Researcher: The target is an FMN-dependent dehydrogenase from Microbacteriaceae, possibly one domain of it: MPSYRITLSPGALRQGASPERVIPTMTDAAAELVTVEASDVQLVRGTPRIVVRFTADDDELAEQVAAHAASVAATVVEVGGWFVTRRDRGRWKRIA

The starting binder is a nanobody: EVQLVESGGGLVQPGGSLTLSCAASGFTFSGRNMAWYRQAPGKKRELVAGINVFGLTDYMDSVKGRFTISRDNAKNSVYLQMNSLRAEDTAVYYCATVRDLARGFDERKMELWGQGTLVTVSS

Backbone model:
């Protein structure tokens, strides 16, 4: 079963939102549909990227999971963008 | 009444240590990127260190291993621990903040600045 990652670029927190809720909100949304393997936040050239790793049967389900997780994350933080990668022969390949 | 106030600057010998503090009044830090900048006379202001809402940090190359940024959201404060100070660290140090996490620590995007605290490193 392939492993996937959604990578999301957060902007400003929505009014009333707490920073400690951002990653759990996104991961819980993904977990409604698939098994979440890990979540993390990374700095890329000084800007944060939120990464959620999960398994899904195929690319179509992975894209639906990512779109859902991004939509729910948008309720707590502005979303600057997101993309999906698939683990393929030891490397991460962008599929969406 | 919305302001950032730096403190802890002073005169220190080369090799010495100093802790700078920055406290928010009139707002809360928890949802913001925080950064320290410095400006020496006749020089451009430059990023020293930044810390985001998730606690991830970034440092300019010349201070890595010597300076440590930290935050205490309960006290609405950010700190800069400066060790192994050198003459070239002499500057006015400013704290600054921005809400949009995607801005990182871009000086041009900072929304609020403190008035600064002077650090002088001299024998």
């Amino acid at each position: 079963m392939p492993s996937y990652r959604i990578t999301l670029s957060p902007g400003a927190l929505r009014q009333g939102a707490s920073p400690e809720r951002v990653i759990p909100t996104m991961t819980d949304a993904a977990a409604e549909l698939v098994t979440v393997e890990a979540s993390d936040v990374q700095l890329v050239r000084g800007t944060p990227r939120i990464v959620v790793r999960f398994t899904a049967d195929d690319d179509e389900l992975a894209e639906q999971v990512a779109a859902h997780a991004a939509s729910v994350a948008a309720t707590v933080v502005e979303v600057g963008g997101w993309f999906v990668t698939r683990r393929d022969r030891g490397r991460w390949k962008r599929i969406a | 009444e919305v302001q950032l106030v730096e403190s802890g600057g002073g005169l220190v010998q080369p090799g010495g240590s100093l802790t700078l503090s920055c406290a928010a009044s009139g707002f809360t830090f928890s949802g913001r990127n925080m950064a320290w900048y410095r400006q020496a006379p006749g020089k451009k202001r430059e990023l020293v260190a930044g810390i985001n809402v998730f606690g991830l940090t970034d440092y300019m190359d010349s201070v890595k291993g010597r300076f440590t940024i930290s935050r205490d959201n309960a006290k609405n404060s950010v700190y800069l621990q400066m060790n192994s100070l050198r003459a070239e660290d002499t500057a006015v140090y400013y704290c600054a903040t921005v809400r949009d996490l995607a801005r990182g620590f871009d000086e041009r995007k900072m929304e609020l600045w403190g008035q600064g605290t002077l650090v002088t490193v001299s024998s």

How does it sit?

Modeller: Numbering each chain sequentially, the binder's CDR2 loop rests Val53 on target Pro19, Phe54 on target Val41 and Pro48, and Leu56 on target strand residues Val41, Gln42 and Leu43. In CDR3, Leu101 and Ala102 form backbone hydrogen bonds with target Gly11 and Pro10, respectively. All structures and outcomes here are computed, not measured.

Researcher: After Phe54→Tyr + Gly104→Ser, does the nanobody bind more or less avidly?

Modeller: Much less avidly, the prediction suggests. No reliable pose emerges. Tyrosine's hydroxyl may suit the nonpolar patch at target Val41 and Pro48 poorly, or serine may crowd target Gly46 and Thr47.

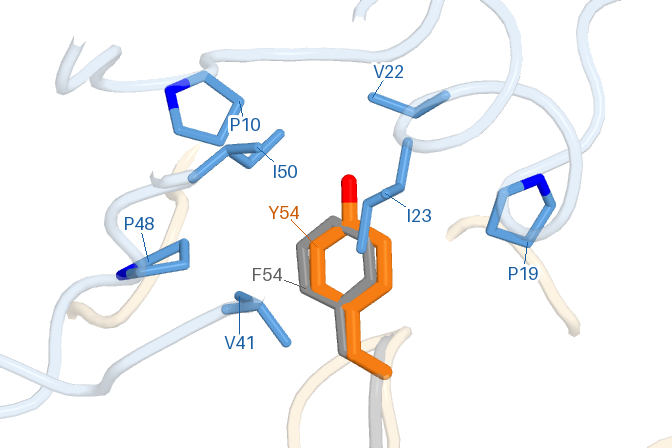
Phe54→Tyr overlaid on the earlier pose, with the old side chain gray, the new orange, and target residues, including Val41 and Pro48, blue. Dashes in these pictures mark polar contacts in a single prediction; the text goes by what most predictions agree on, which may be fewer bonds.

Researcher: Should I expect Asn52→Thr + Asp100→Asn to boost binding?

Modeller: No, a decline is predicted. Both original residues only graze the target, and the variant's placement is uncertain, so contacts don't explain it.

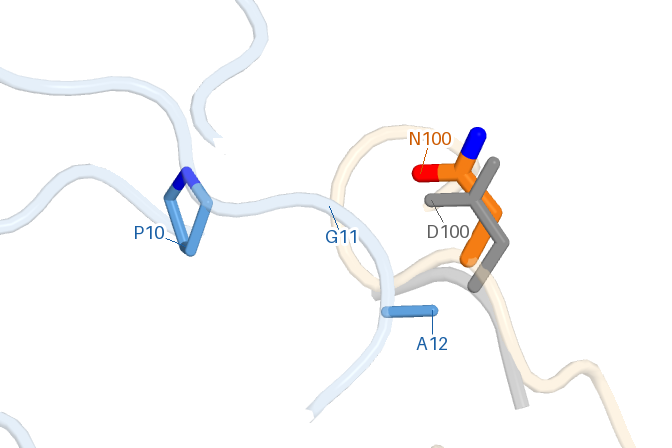
Asp100→Asn beside target Pro10, Gly11 and Ala12.

Researcher: Would Phe54→Leu + Phe105→Ile outcompete the working design?

Modeller: No, it is predicted to lose badly. Both aromatic rings go, and no clear pose remains. Leucine may cover target Val41 and Pro48 less fully, while binder Phe105 only brushed target Gly46.

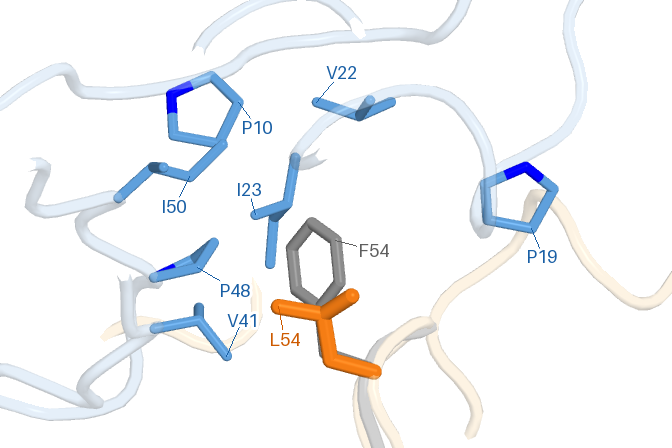
Phe54→Leu overlaid on the earlier pose, near target Val41 and Pro48.

Researcher: Is Asn52→Trp + Ala102→Tyr expected to keep, gain or lose binding?

Modeller: It is expected to lose a great deal. Its placement is unresolved, but bulky rings could crowd target Leu43 and Pro48 or disturb the backbone bond to target Pro10.

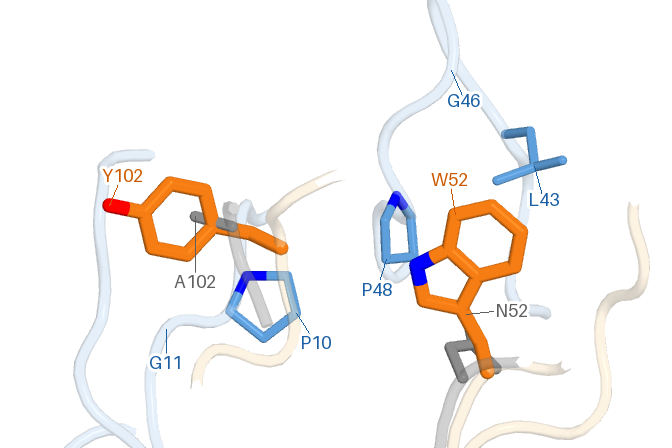
Asn52→Trp + Ala102→Tyr with target Pro10, Leu43 and Pro48.

Researcher: Would Phe54→Val + Leu101→Lys lose grip on the target?

Modeller: Yes, its predicted grip loosens. Both original side chains lean on target Pro48. Without a dependable pose, I can only infer that shrinking one and charging the other weakens nonpolar packing.

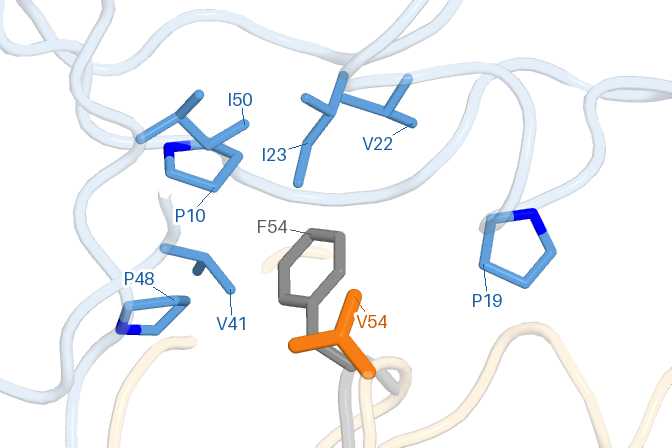
Phe54→Val overlaid on the earlier pose, near target Val41 and Pro48.

Researcher: After Gly31→Asn + Phe54→Trp + Ala102→Leu, is binding more or less avid?

Modeller: More avid, as modelled, and this becomes the working design. Trp54 keeps target Val41 and Pro48, adds Pro10, Pro19, Val22 and Ile50, and hydrogen-bonds to the Pro19 backbone. Its broad ring and NH seem suited to this pocket.

Binder Asn31 meets target Leu13 and bonds to the Ala17 backbone, while binder Phe105 settles against target Gly46. Binder Leu102 lies along target Ser9 to Gly11, though both CDR3 backbone bonds disappear. No single change can take the credit.

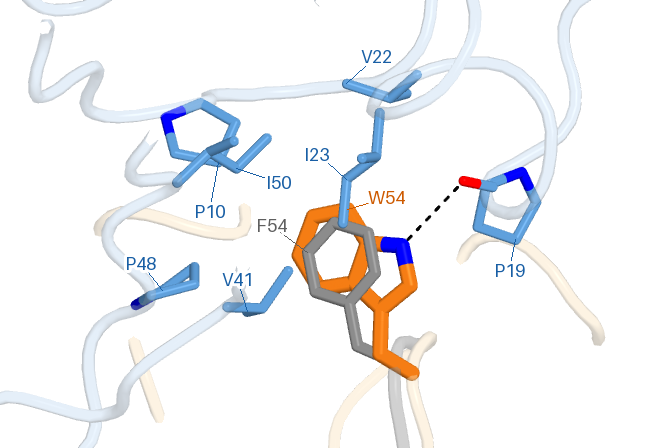
Phe54→Trp among target Pro10, Pro19, Val22, Val41, Pro48 and Ile50.

Researcher: Should Val53→Phe + Leu101→Val + Leu102→His boost binding?

Modeller: No, expect a steep decline. The original residues contact target Pro19, Pro48 and Ser9 to Gly11. Reshaping all three may spoil that fit, and no convincing pose appears.

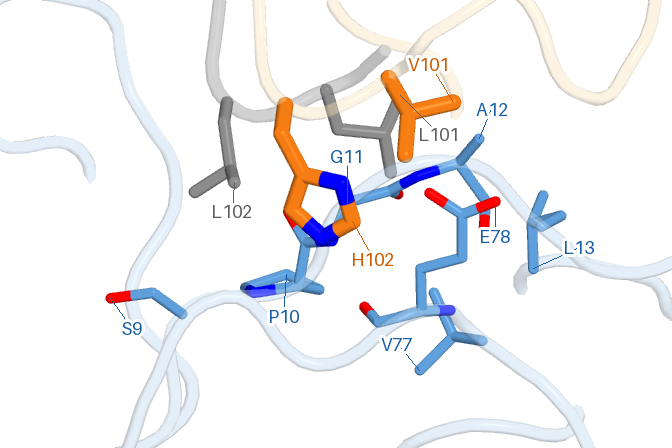
Leu101→Val + Leu102→His overlaid on the earlier pose, near target Ser9 to Leu13.

Researcher: Would Val53→Pro + Leu102→Gly outcompete the working design?

Modeller: Yes, it is predicted to, and both changes carry forward. Pro53 retains target Pro19 and may stiffen CDR2. Gly102 trades side-chain packing for the backbone bond to target Pro10, perhaps because glycine lets the chains approach closely. Binder Leu101 again bonds to target Gly11.

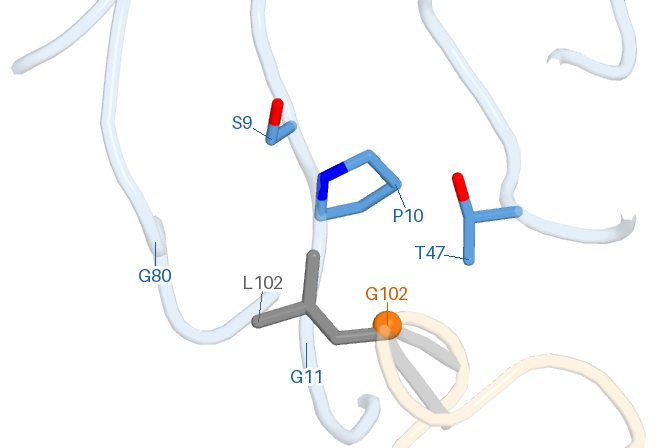
Leu102→Gly beside target Ser9, Pro10 and Gly11.

Researcher: Does Trp54→Asn + Thr57→Leu keep, gain or lose binding?

Modeller: A heavy loss is predicted. The pose is uncertain, but small, polar asparagine probably cannot fill tryptophan's pocket. Binder Thr57 only skimmed target Leu43, though its replacement may also matter.

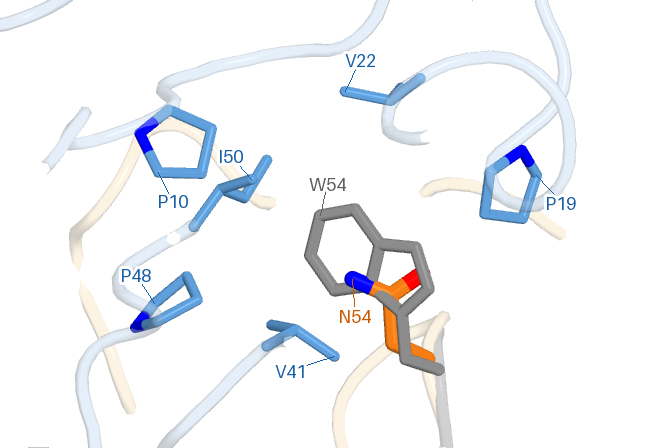
Trp54→Asn overlaid on the earlier pose, near target Pro19, Val22 and Val41.

Researcher: Would Pro53→Gly + Asp100→Leu loosen the grip?

Modeller: Yes, sharply, by prediction. No trustworthy pose results. Glycine removes the ring resting on target Pro19 and may slacken CDR2, while leucine removes a charge near target Pro10 to Ala12.

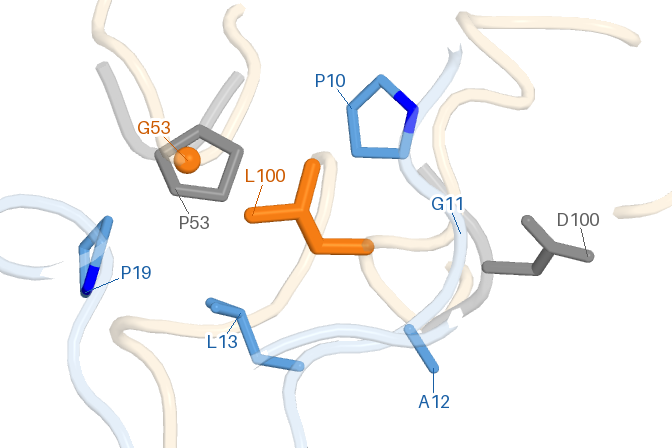
Pro53→Gly + Asp100→Leu overlaid on the earlier pose, near target Pro19 and Pro10 to Leu13.

Researcher: With Asn52→Tyr + Trp54→Leu, is binding more or less avid?

Modeller: Far less avid, as computed. Placement is unclear, but leucine cannot reproduce tryptophan's reach or its hydrogen bond to target Pro19, and tyrosine may crowd target Leu43.

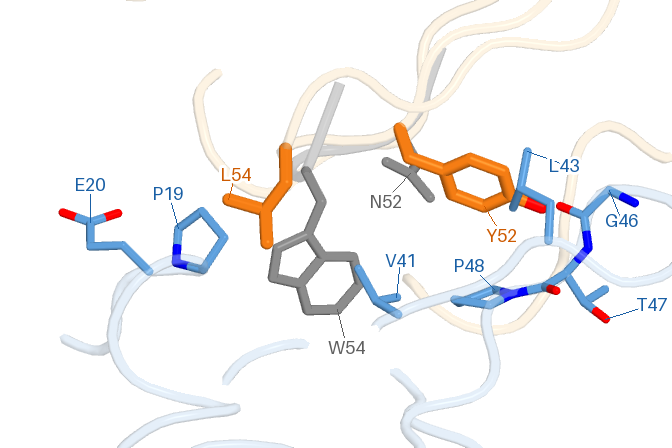
Asn52→Tyr + Trp54→Leu overlaid on the earlier pose, near target Pro19, Leu43 and Pro48.

Researcher: Should I expect a boost from Asn31→Tyr + Gly104→His?

Modeller: No, expect a large drop. There is no reliable pose to inspect. The rings may be too bulky where asparagine met target Leu13 and Ala17, or where glycine brushed target Gly46 and Thr47.

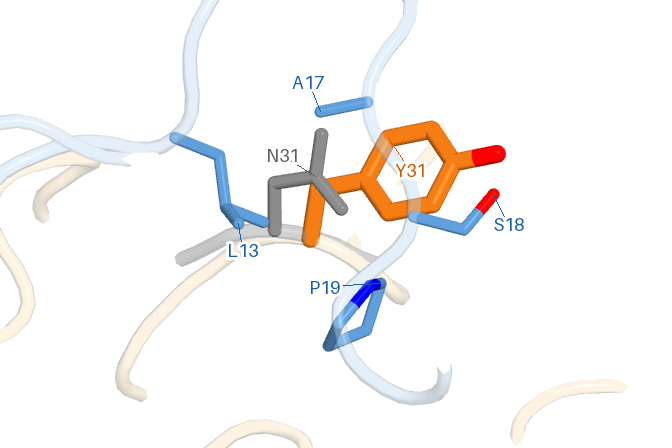
Asn31→Tyr beside target Leu13, Ala17 and Pro19.

Researcher: Would Asn31→Asp + Leu56→Lys outcompete the working design?

Modeller: No, it is predicted to fall far behind. Asp31 keeps target Leu13 but loses the Ala17 bond, plausibly because its side chain lacks a hydrogen-bond donor. Lys56 loses target Gln42 and brings charge beside nonpolar Val41 and Leu43. Binder Leu101 also leaves target Pro48.

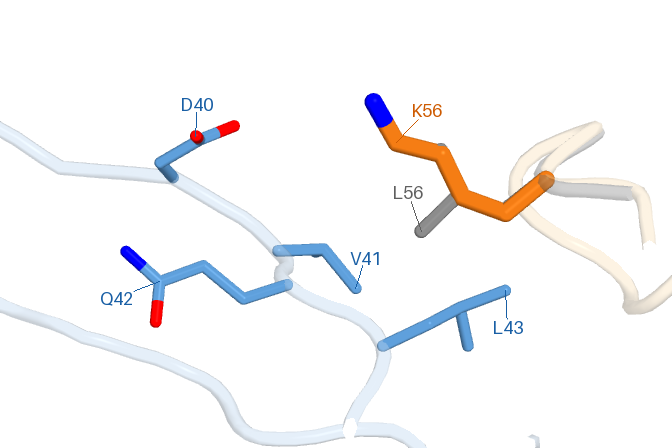
Leu56→Lys beside target Asp40 to Leu43.

Researcher: Is Trp54→Ile + Leu101→Gln likely to keep, gain or lose binding?

Modeller: It is expected to lose heavily. Although the pose is unresolved, isoleucine probably underfills the pocket, and polar glutamine may replace leucine poorly against target Gly11 and Pro48.

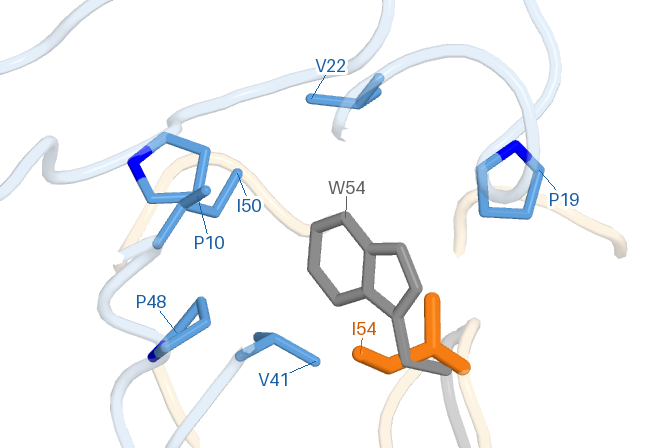
Trp54→Ile overlaid on the earlier pose, near target Val22, Val41 and Ile50.

Researcher: Would Leu56→Tyr + Leu101→Gly lose grip?

Modeller: Yes, its modelled grip loosens greatly. It finds no definite pose. Tyrosine may fit awkwardly along target Val41 to Leu43, and glycine has no side chain to cover target Pro48.

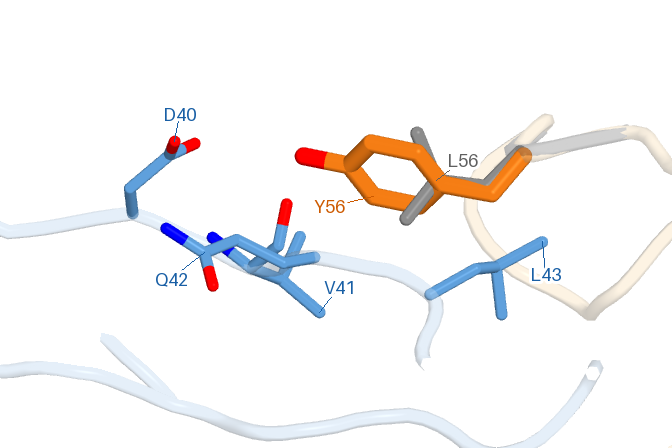
Leu56→Tyr overlaid on the earlier pose, near target Asp40 to Leu43.

Researcher: After Arg99→Ala + Phe105→Tyr, does it bind more or less avidly?

Modeller: Less avidly, the prediction suggests. Ala99 still grazes target Gly11 and Ala12, and Tyr105 retains target Gly46, so those contacts don't explain it. Elsewhere, binder Leu56 loses target Gln42.

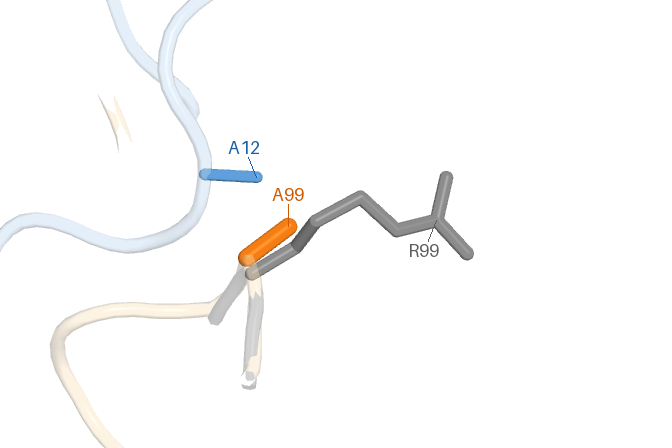
Arg99→Ala beside target Ala12.

Researcher: Should Asn31→Gly + Asn52→Val boost binding?

Modeller: Yes, a boost is predicted, and this becomes the working design. Val52 nestles against target Leu43 and Pro48, which asparagine hardly reached; a compact nonpolar group seems to suit them. Binder Leu101 adds target Pro10. Gly31 gives up the bond to target Ala17 and most contact with Leu13, so these appear dispensable here.

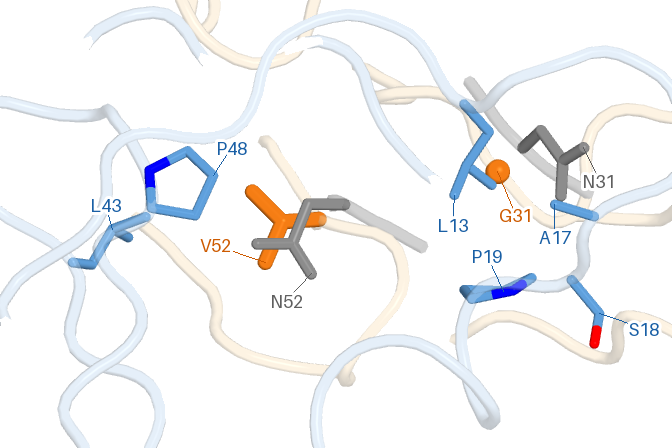
Asn31→Gly + Asn52→Val with target Leu13, Ala17, Leu43 and Pro48.

Researcher: Would Trp54→Phe + Arg103→Gly outcompete the working design?

Modeller: No, it is predicted to lose by a wide margin. Phe54 keeps target Val22, Val41 and Ile50 but loses Pro10, Pro19, Pro48 and the hydrogen bond. Binder Leu101 also loses target Pro48. Gly103 drops a faint contact with target Thr47 and may contribute too.

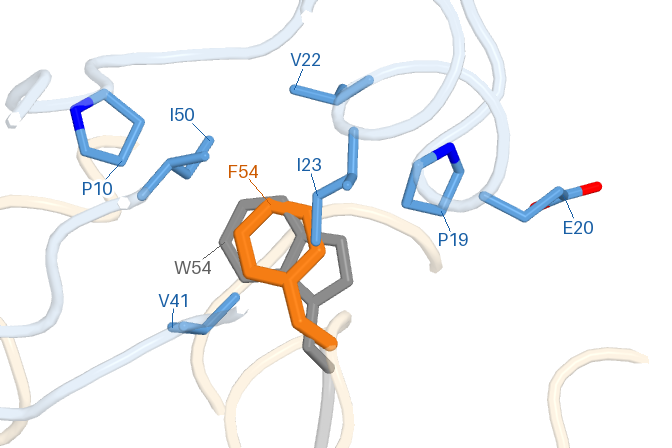
Trp54→Phe among target Pro19, Val22, Val41 and Ile50.

Researcher: Does Gly104→Asp + Phe105→Leu keep, gain or lose binding?

Modeller: A large loss is expected. The binder adopts a different pose, with Asp104 brushing target Arg94 and Leu105 making no lasting contact. Both originals only skimmed target Gly46, so their role may be to shape CDR3.

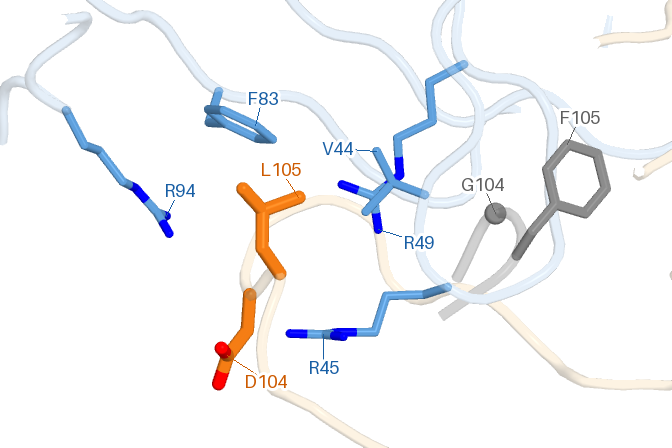
Gly104→Asp + Phe105→Leu with the old binder overlaid on the new pose, near target Arg45, Arg49 and Arg94.

Researcher: Which design ranks highest overall?

Modeller: The one carrying Asn52→Val + Val53→Pro + Phe54→Trp + Ala102→Gly: EVQLVESGGGLVQPGGSLTLSCAASGFTFSGRNMAWYRQAPGKKRELVAGIVPWGLTDYMDSVKGRFTISRDNAKNSVYLQMNSLRAEDTAVYYCATVRDLGRGFDERKMELWGQGTLVTVSS

It is predicted to bind far better than the start, with a confidently modelled interface.

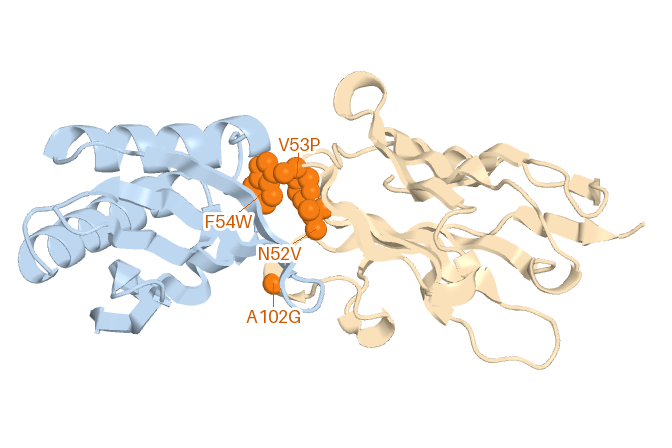
The final complex, with the target pale blue, the binder pale orange, and side chains differing from the start as orange spheres.

Researcher: What does this target want from a binder?

Modeller: The predictions favor nonpolar packing from CDR2 and backbone pairing from CDR3. Binder Trp54 fills the pocket between the target's helix and strands and bonds to target Pro19. Around it, they favor compact Val52 against target Leu43 and Pro48, Pro53 against target Pro19, and Leu56 along target Val41 to Leu43. In CDR3, Leu101 covers target Pro48 and bonds to Gly11, tiny Gly102 bonds to target Pro10, and Arg99 rests on target Ala12.

Because changes came in groups, the cautions are inferences. The predictions disfavor smaller residues at binder position 54, aromatic bulk at 52 or 102, charge at 56, polar or shortened side chains at 101, and replacing Gly104.